# Nanobody mutations against a Spo0A C-terminal domain-containing protein

The target was the sporulation initiation factor Spo0A C-terminal domain-containing protein from Eubacteriales.

Target sequence: MAKEETKLVLFLKSIGISGRYKGFYYLKEAVFLVLQDEHCLCKVQENIYRPIAERNHVSLSSVARAIRTVCLTASTNETQLRKFFPNYSFHGTLYPKELIELAADYVRYH

Starting nanobody, numbered sequentially along the chain: QLQLQESGPGLVKPSETLSLTCTVSGGSVKEKFYYWGWIRQPPGKGLEWIGHILSTGFPSYNPSLENRVTISVDTSKNQFSLKLSSVTAADTAVYYCARRDFAASYFDHRGQGTLVTVSS

Modelled complex:
């Protein structure tokens, strides 16, 4: 398993996101799209969800819903998130764009 | 139709730097969902992963080699490269460049390979 993938998997598991969620796999793909091109974050549905939906042969709405579910799970692990990002202002539920960006930052800088 | 072709010197002196380039045709190094990487096979041994890189950078290396290896990408030439410094006879191998889908555990395309011999 690639070093950056191992780092991401350990991070996600530490905030409650594991392979039992479909969104775990979609979120991994989303993070690597952002690592490949940060401009994907400008239009998440078109630049992130649509390519993932096409490559996995599912609807865009299925990808969006699955990622939203893991965002809710991550939001219940705020103490752990604060350990990774002490300077980030957490204001309740993480949005998908925020989680994707934070996970990409974790892989880049930790 | 994707093709990967290794190029570079076949003979390198001990302590020098091994330098190879992979030229990609029938596809783009910027294609989403792919890593671009290097593997090698020493004579009579199995395949060894050297490392890989995303088209925007961000390399990952085999821990046993990471002090001596650099992988880089030139998207304008549709190429990526390997530099391995301070070579010894143990670095004699067939070197392959390859592509790997992010979700796969294996390379799905690789070049024909190029033998690099480290000798005085």
């Amino acid at each position: 398993m690639a070093k950056e993938e191992t780092k991401l998997v350990l991070f996600l598991k530490s905030i409650g996101i594991s392979g039992r969620y479909k969104g775990f796999y979609y979120l991994k793909e989303a993070v690597f799209l952002v690592l490949q091109d940060e401009h994907c974050l400008c239009k998440v549905q078109e630049n992130i969800y649509r390519p993932i939906a096409e490559r996995n042969h599912v609807s865009l709405s299925s990808v969006a819903r699955a990622i939203r579910t893991v965002c809710l799970t991550a939001s219940t692990n705020e103490t752990q998130l604060r350990k990774f990002f002490p300077n980030y202002s957490f204001h309740g539920t993480l949005y998908p764009k925020e989680l994707i960006e934070l996970a990409a930052d974790y892989v880049r800088y930790h | 139709q994707l093709q990967l072709q290794e190029s570079g010197p076949g003979l390198v002196k001990p302590s020098e730097t091994l330098s190879l380039t992979c030229t990609v045709s029938g596809g783009s190094v910027k294609e989403k969902f792919y890593y671009w990487g290097w593997i090698r096979q020493p004579p009579g041994k199995g395949l060894e992963w050297i490392g890989h890189i995303l088209s925007t950078g961000f390399p990952s290396y085999n821990p046993s080699l990471e002090n001596r290896v650099t992988i880089s990408v030139d998207t304008s030439k549709n190429q990526f490269s390997l530099k391995l410094s301070s070579v010894t006879a143990a670095d004699t191998a067939v070197y392959y460049c390859a592509r790997r889908d992010f979700a796969a555990s294996y390379f799905d395309h690789r070049g024909q390979g190029t033998l690099v011999t480290v000798s005085s």

All structures and outcomes were computed by a prediction model rather than measured.

## Round 1: Y35K and H52N

Binder residues Y35 in CDR1 and H52 in CDR2 both hydrogen-bonded to target E4. Y35 also lay against target F32, and H52 against target A2. Changing them to lysine and asparagine gave a far poorer predicted binder, so the starting design remained the baseline.

The variant could not be placed reliably on the target. Although lysine could in principle pair with target E4, the two rings may have supplied a shape that charge could not replace.

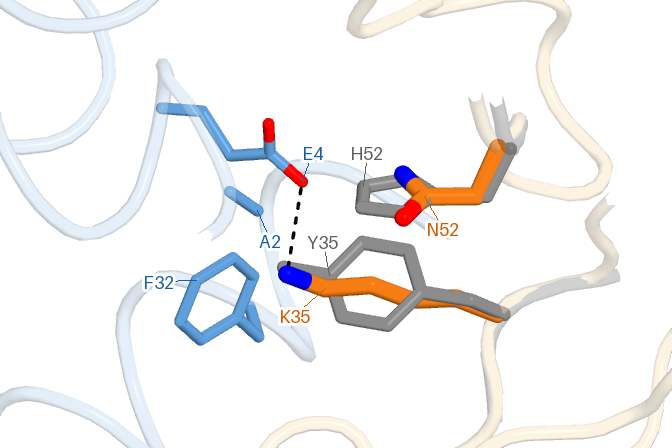
Y35K and H52N near target A2, E4 and F32, with old side chains in gray, new ones in orange and target residues in blue. Dashes in these pictures mark polar contacts in a single prediction; some don't hold up in repeat predictions, and the text doesn't count them.

## Round 2: D101R and A104S

In the binder's CDR3, D101 formed a salt bridge with target R55, while A104 had no consistent partner. The variant with arginine and serine at these positions underperformed the baseline in silico and was dropped.

Its binding geometry was uncertain. Replacing an attractive charge pair with two arginines was the likeliest cause, though A104S could have contributed.

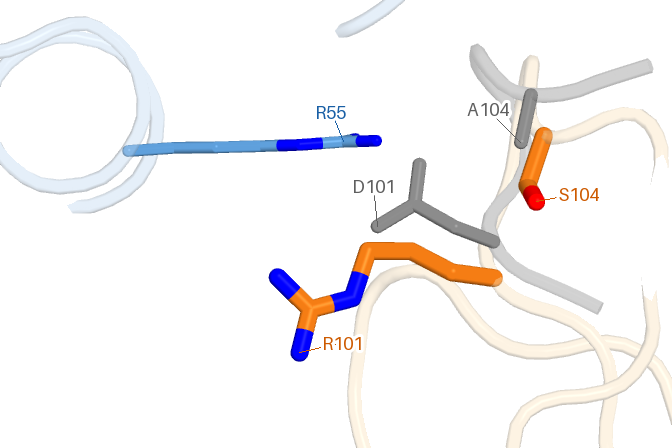
D101R and A104S, shown with target R55.

## Round 3: F58L and P59A

Two neighbors in CDR2 became leucine and alanine. F58 had rested against target E4, V107 and R108, and P59 had made no lasting contact. Predicted binding was essentially unchanged, and the baseline was kept.

L58 settled against target L35 instead, A59 grazed target E4, and binder T56 lost its hydrogen bond to the backbone of target Q36. The smaller hydrophobic side chain may have found enough alternative packing to break even.

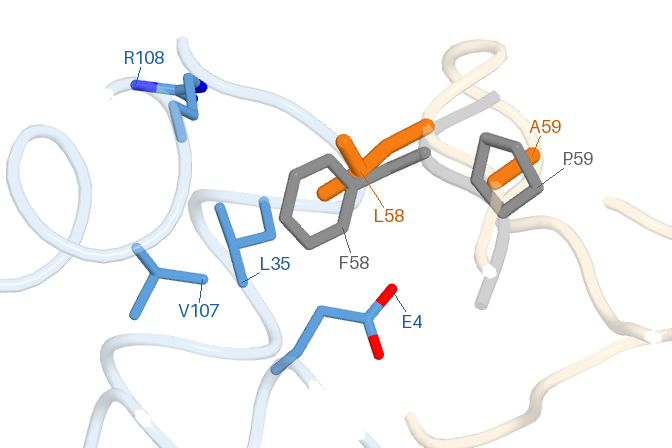
F58L and P59A beside target E4, L35, V107 and R108.

## Round 4: F33N and F58L

F58L was next paired with asparagine at CDR1 position 33. The binder's F33 had nestled among target E29, L33, P51, I52 and R55, with its backbone hydrogen-bonded to target Q36. The result was a large predicted loss, and the pair was discarded.

No dependable arrangement of the complex emerged. Since F58L had been tolerated in round 3, suspicion fell mainly on F33N, whose small polar amide would poorly fill a partly hydrophobic site.

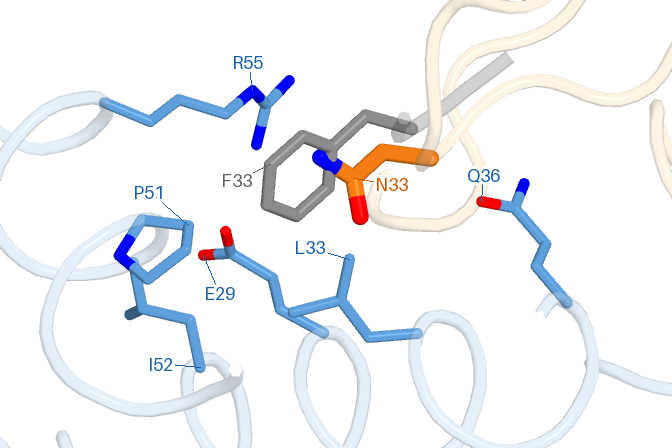
F33N among target E29, L33, Q36, P51, I52 and R55.

## Round 5: T56G and S60D

In CDR2, T56 hydrogen-bonded to the backbone of target L35 and Q36, and S60 to target E4. With glycine and aspartate in their places, the design outperformed the baseline in silico by a wide margin, and both mutations were carried forward.

G56 made a backbone-to-backbone hydrogen bond with target Q36. D60 lay against target K3 and bonded to its backbone, despite the nearby negative charge of target E4. Binder H52 lost its bond to E4, and binder F102 its contact with target E29. Glycine may have let the loop approach more closely, while aspartate is a good acceptor for backbone amides, but their contributions were not separated.

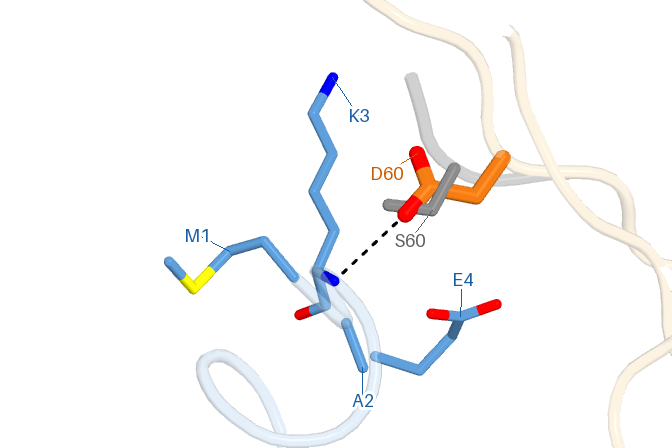
S60D next to target M1, A2, K3 and E4.

## Round 6: D60L and R100D

The binder's new D60, bonded to the backbone of target K3, became leucine. R100 in CDR3, which only brushed target A2, became aspartate. This variant was predicted to bind far worse than the baseline and was set aside.

Its position on the target was unresolved. A leucine side chain cannot accept a hydrogen bond, and an acid at position 100 may have been unwelcome near the target's E4 and E5.

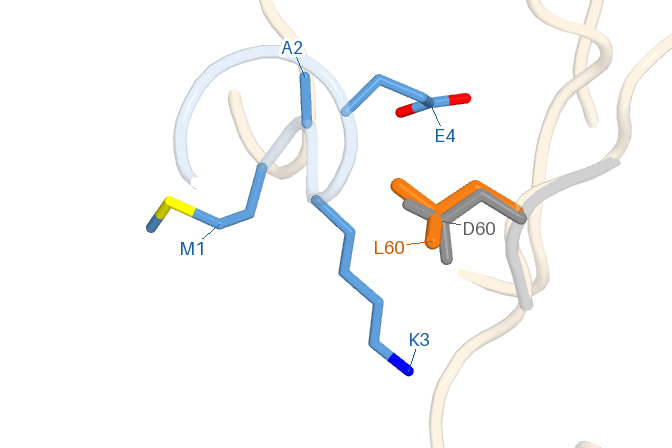
D60L laid onto the baseline's pose, with target M1, A2, K3 and E4.

## Round 7: E31R and S55P

Both binder positions faced target Q36: E31 in CDR1 bonded to it through the backbone, and S55 in CDR2 met it lightly. Substituting arginine and proline produced a predicted loss, leaving the baseline in place.

R31 and P55 each made only glancing contact with Q36. Binder L54 came away from target L35, although binder F102 regained target E29. Because the lost hydrogen bond involved the backbone, a shift in loop shape was a plausible cause.

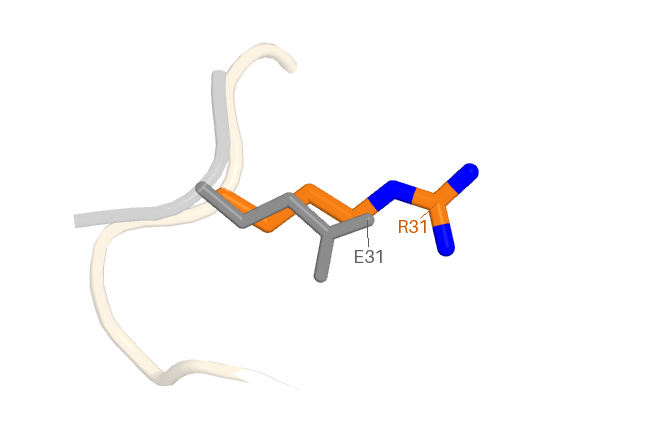
E31R, with no target residue close enough to be drawn.

## Round 8: R100A and D101S

Two charged CDR3 residues were exchanged for small neutral ones. R100 had skimmed target A2, and D101 had held the salt bridge to target R55. The variant underperformed heavily in silico and was not kept.

A100 had no regular contact, S101 scarcely reached R55, and binder L54 no longer met target L35. As in round 2, removing the acid opposite R55 was the simplest explanation.

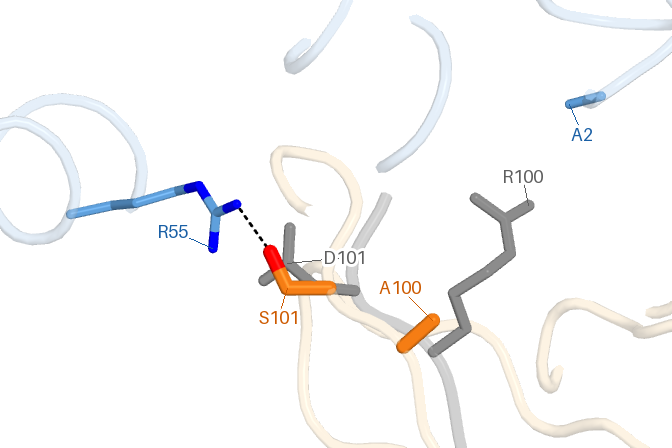
R100A and D101S with target A2 and R55.

## Round 9: F58W and D101N

Binder F58, by now lying against target E4, L35 and R108, was enlarged to tryptophan. D101, the partner of target R55, became asparagine. A much poorer predicted binder resulted, and the baseline stood.

The model did not settle on a binding mode. Asparagine keeps the size of aspartate without its charge, which again suggested a need for the salt bridge, though crowding by tryptophan was also possible.

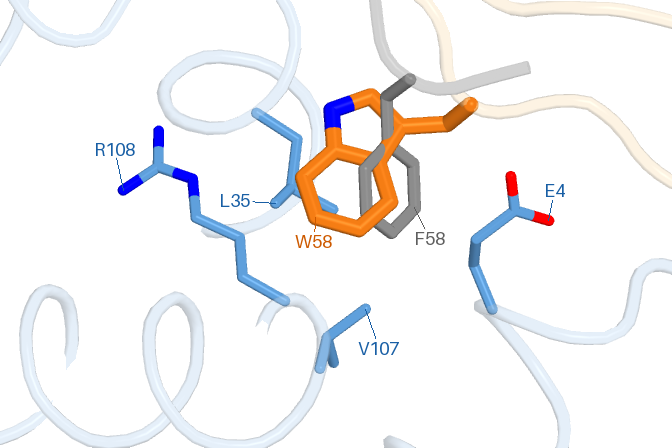
F58W beside target E4, L35, V107 and R108.

## Round 10: F58L and D60N

In CDR2, F58 contacted target E4, L35 and R108, and D60 engaged target K3. Changing them to leucine and asparagine brought a large predicted loss, and neither was retained.

L58 kept only a marginal contact with target E4, without the packing against L35 seen in round 3. N60 hydrogen-bonded to E4 instead of the K3 backbone. That bond apparently did not make up for the contacts lost at the two positions.

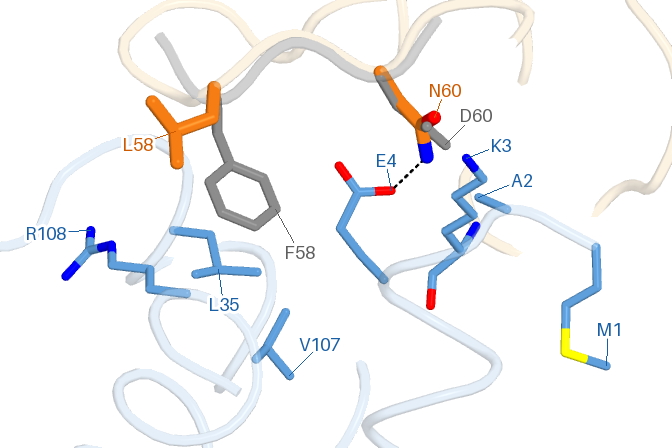
F58L and D60N with target M1, A2, K3, E4, L35, V107 and R108.

## Round 11: D60Y and D101E

Tyrosine replaced binder D60 beside target K3, and glutamate lengthened the CDR3 acid facing target R55. The design was predicted to bind much worse than the baseline and went no further.

There was no trustworthy complex from which to read contacts. Since glutamate preserved the charge at position 101, the bulky, neutral tyrosine seemed the more likely problem.

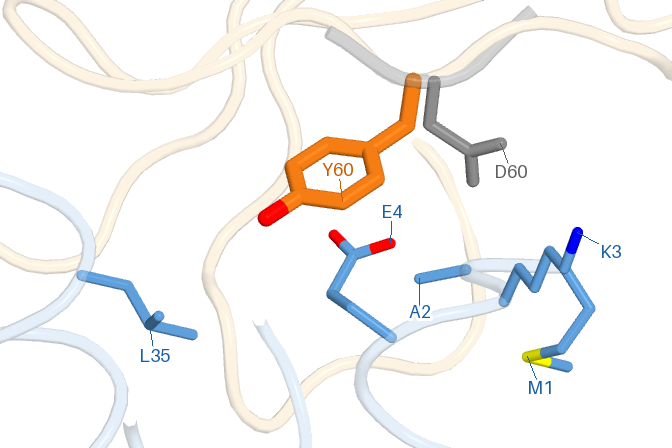
D60Y near target M1, A2, K3, E4 and L35.

## Round 12: D60N and D101E

The same two binder acids, partners of target K3 and R55, were mutated again, this time with asparagine at position 60. This made a poorer predicted binder, so the baseline did not change.

E101 kept the salt bridge and also lay along R55, while N60 again bonded to target E4 in place of K3. With the bridge intact, the loss probably reflected a preference for aspartate at position 60, even beside a like charge.

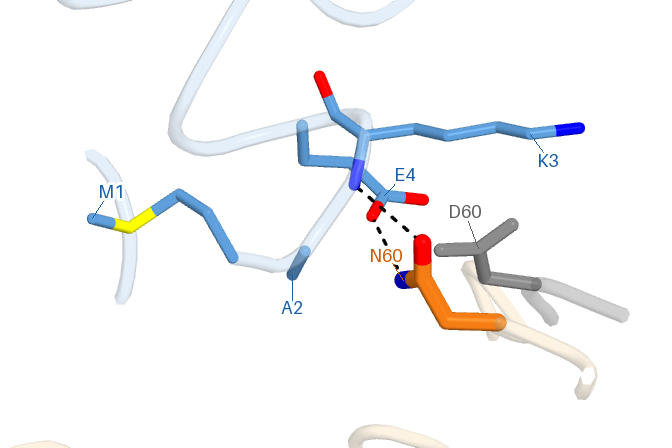
D60N alongside target M1, A2, K3 and E4.

## Round 13: P59A and R100K

P59 in CDR2, which had no persistent contact, became alanine. R100 in CDR3, at the fringe of target A2, became lysine. The pair gave a predicted gain and joined the baseline.

Neither new residue contacted the target consistently, but hydrogen bonds appeared elsewhere: from binder Y35 and H52 to target E4, and from binder S55 to target Q36. The effect may have been indirect, through the way the loops settled, and could not be assigned to either mutation.

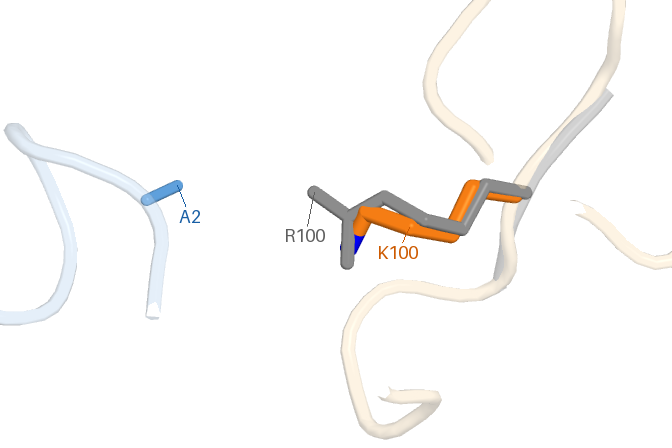
R100K shown with target A2.

## Round 14: Y35L and L54Y

Y35 in CDR1 hydrogen-bonded to target E4, and L54 in CDR2 leaned on target L35 and Q36. Swapping their residue types left predicted binding about level, and the swap was not adopted.

Binder L35 hardly reached E4, but Y54 took over the hydrogen bond and spread across target E4, F32, L35 and Q36. Binder S55 lost its bond to Q36, and binder F58 a contact with target V107. One tyrosine seemed to compensate for the other.

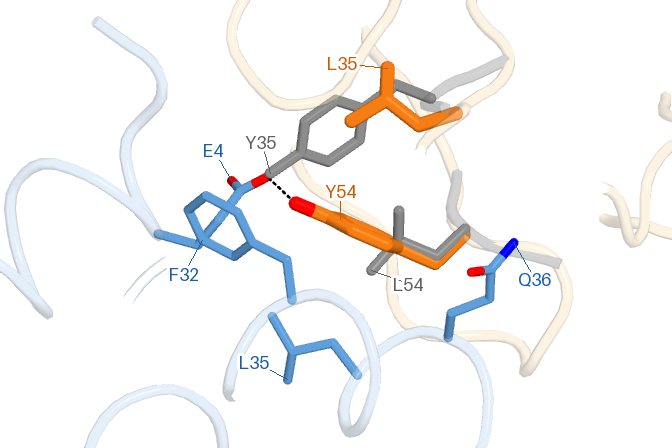
Y35L and L54Y facing target E4, F32, L35 and Q36.

## Round 15: D101E and F107Y

In CDR3, D101 was salt-bridged to target R55, and F107 had no stable contact with the target. The design with glutamate and tyrosine there outperformed the baseline in silico and replaced it.

E101 maintained the bridge, and Y107 still had no steady partner. Binder Y35 moved its hydrogen bond from target E4 to E5 and gained packing against target A2 and E5. The longer acid may have allowed a small repositioning, but the contacts did not show which mutation mattered.

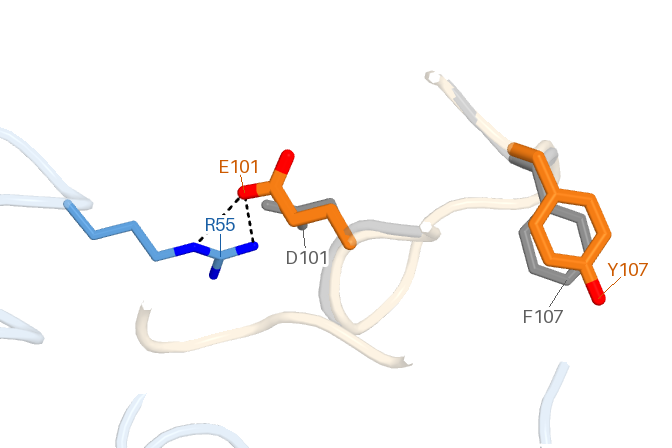
D101E and F107Y with target R55.

## Round 16: Y35F and E101T

Binder Y35 sat against target A2, E5 and F32 and hydrogen-bonded to E5, while binder E101 paired with target R55. Mutating them to phenylalanine and threonine caused a steep predicted loss, and both were discarded.

F35 retained only F32, and T101 touched R55 without a salt bridge. Binder F33 lost its backbone bond to target Q36, and binder H52 its hold on target E4. New contacts, from binder F58 to target L35 and binder D60 to the backbone of target K3 and E4, apparently could not offset the missing hydroxyl and charge.

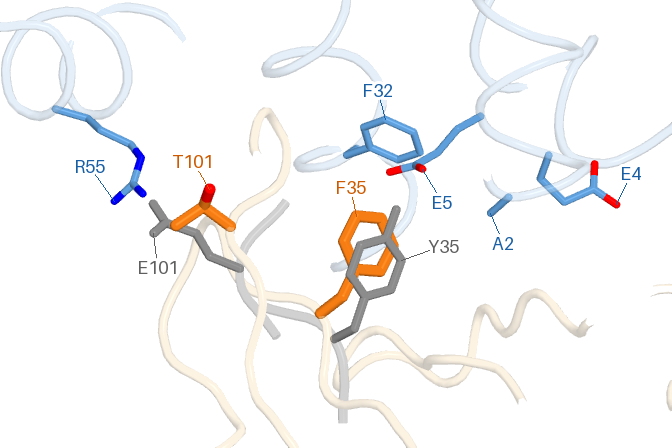
Y35F and E101T among target A2, E4, E5, F32 and R55.

## Round 17: Y35R and L54I

Arginine replaced binder Y35, which contacted target A2, E5 and F32. Isoleucine replaced binder L54, which covered target F32, L35 and Q36. The variant was predicted to bind far worse, and the baseline held.

Its placement was too uncertain to interpret. As in round 1, a flexible cation may have been a poor substitute for tyrosine, although isoleucine's branching near the backbone could also have disturbed the fit.

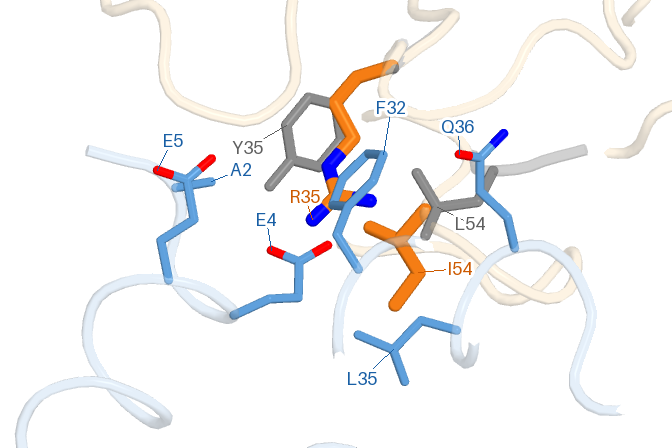
Y35R and L54I laid onto the baseline's pose, with target A2, E4, E5, F32, L35 and Q36.

## The design with T56G, P59A, S60D, R100K, D101E and F107Y

The best design overall combined the mutations of rounds 5, 13 and 15. It was a far better predicted binder than the start, with a confidently modelled interface.

Final sequence: QLQLQESGPGLVKPSETLSLTCTVSGGSVKEKFYYWGWIRQPPGKGLEWIGHILSGGFADYNPSLENRVTISVDTSKNQFSLKLSSVTAADTAVYYCARKEFAASYYDHRGQGTLVTVSS

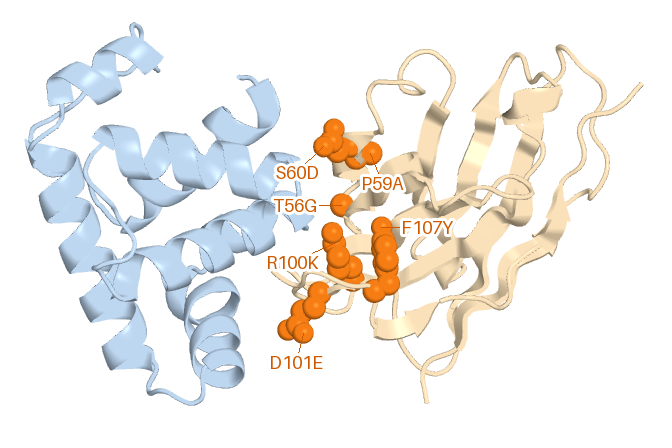
The whole final complex, with the target in pale blue, the binder in pale orange and side chains that differ from the start as orange spheres.

## What the predictions favored

The predictions favored aromatic and hydrophobic cover over the target's helices. Binder F33 sat among target L33, P51 and I52, and binder F102, never mutated, lay over target K28, E29 and F32. Binder L54 covered target F32 and L35, with binder F58 beside target R108.

Around this cover, the preferred binder had an acid at position 101 for target R55, aspartate at 60 beside target K3, and glycine at 56 against the backbone of target Q36. Binder Y35 and H52 offered hydrogen-bonding rings to target E5 and E4.

Because mutations came in pairs, the changes to avoid were inferred. The predictions disfavored designs with a neutral or positive residue at binder position 101, a small polar one at 33, a cation at 35, or leucine, tyrosine or asparagine in place of D60.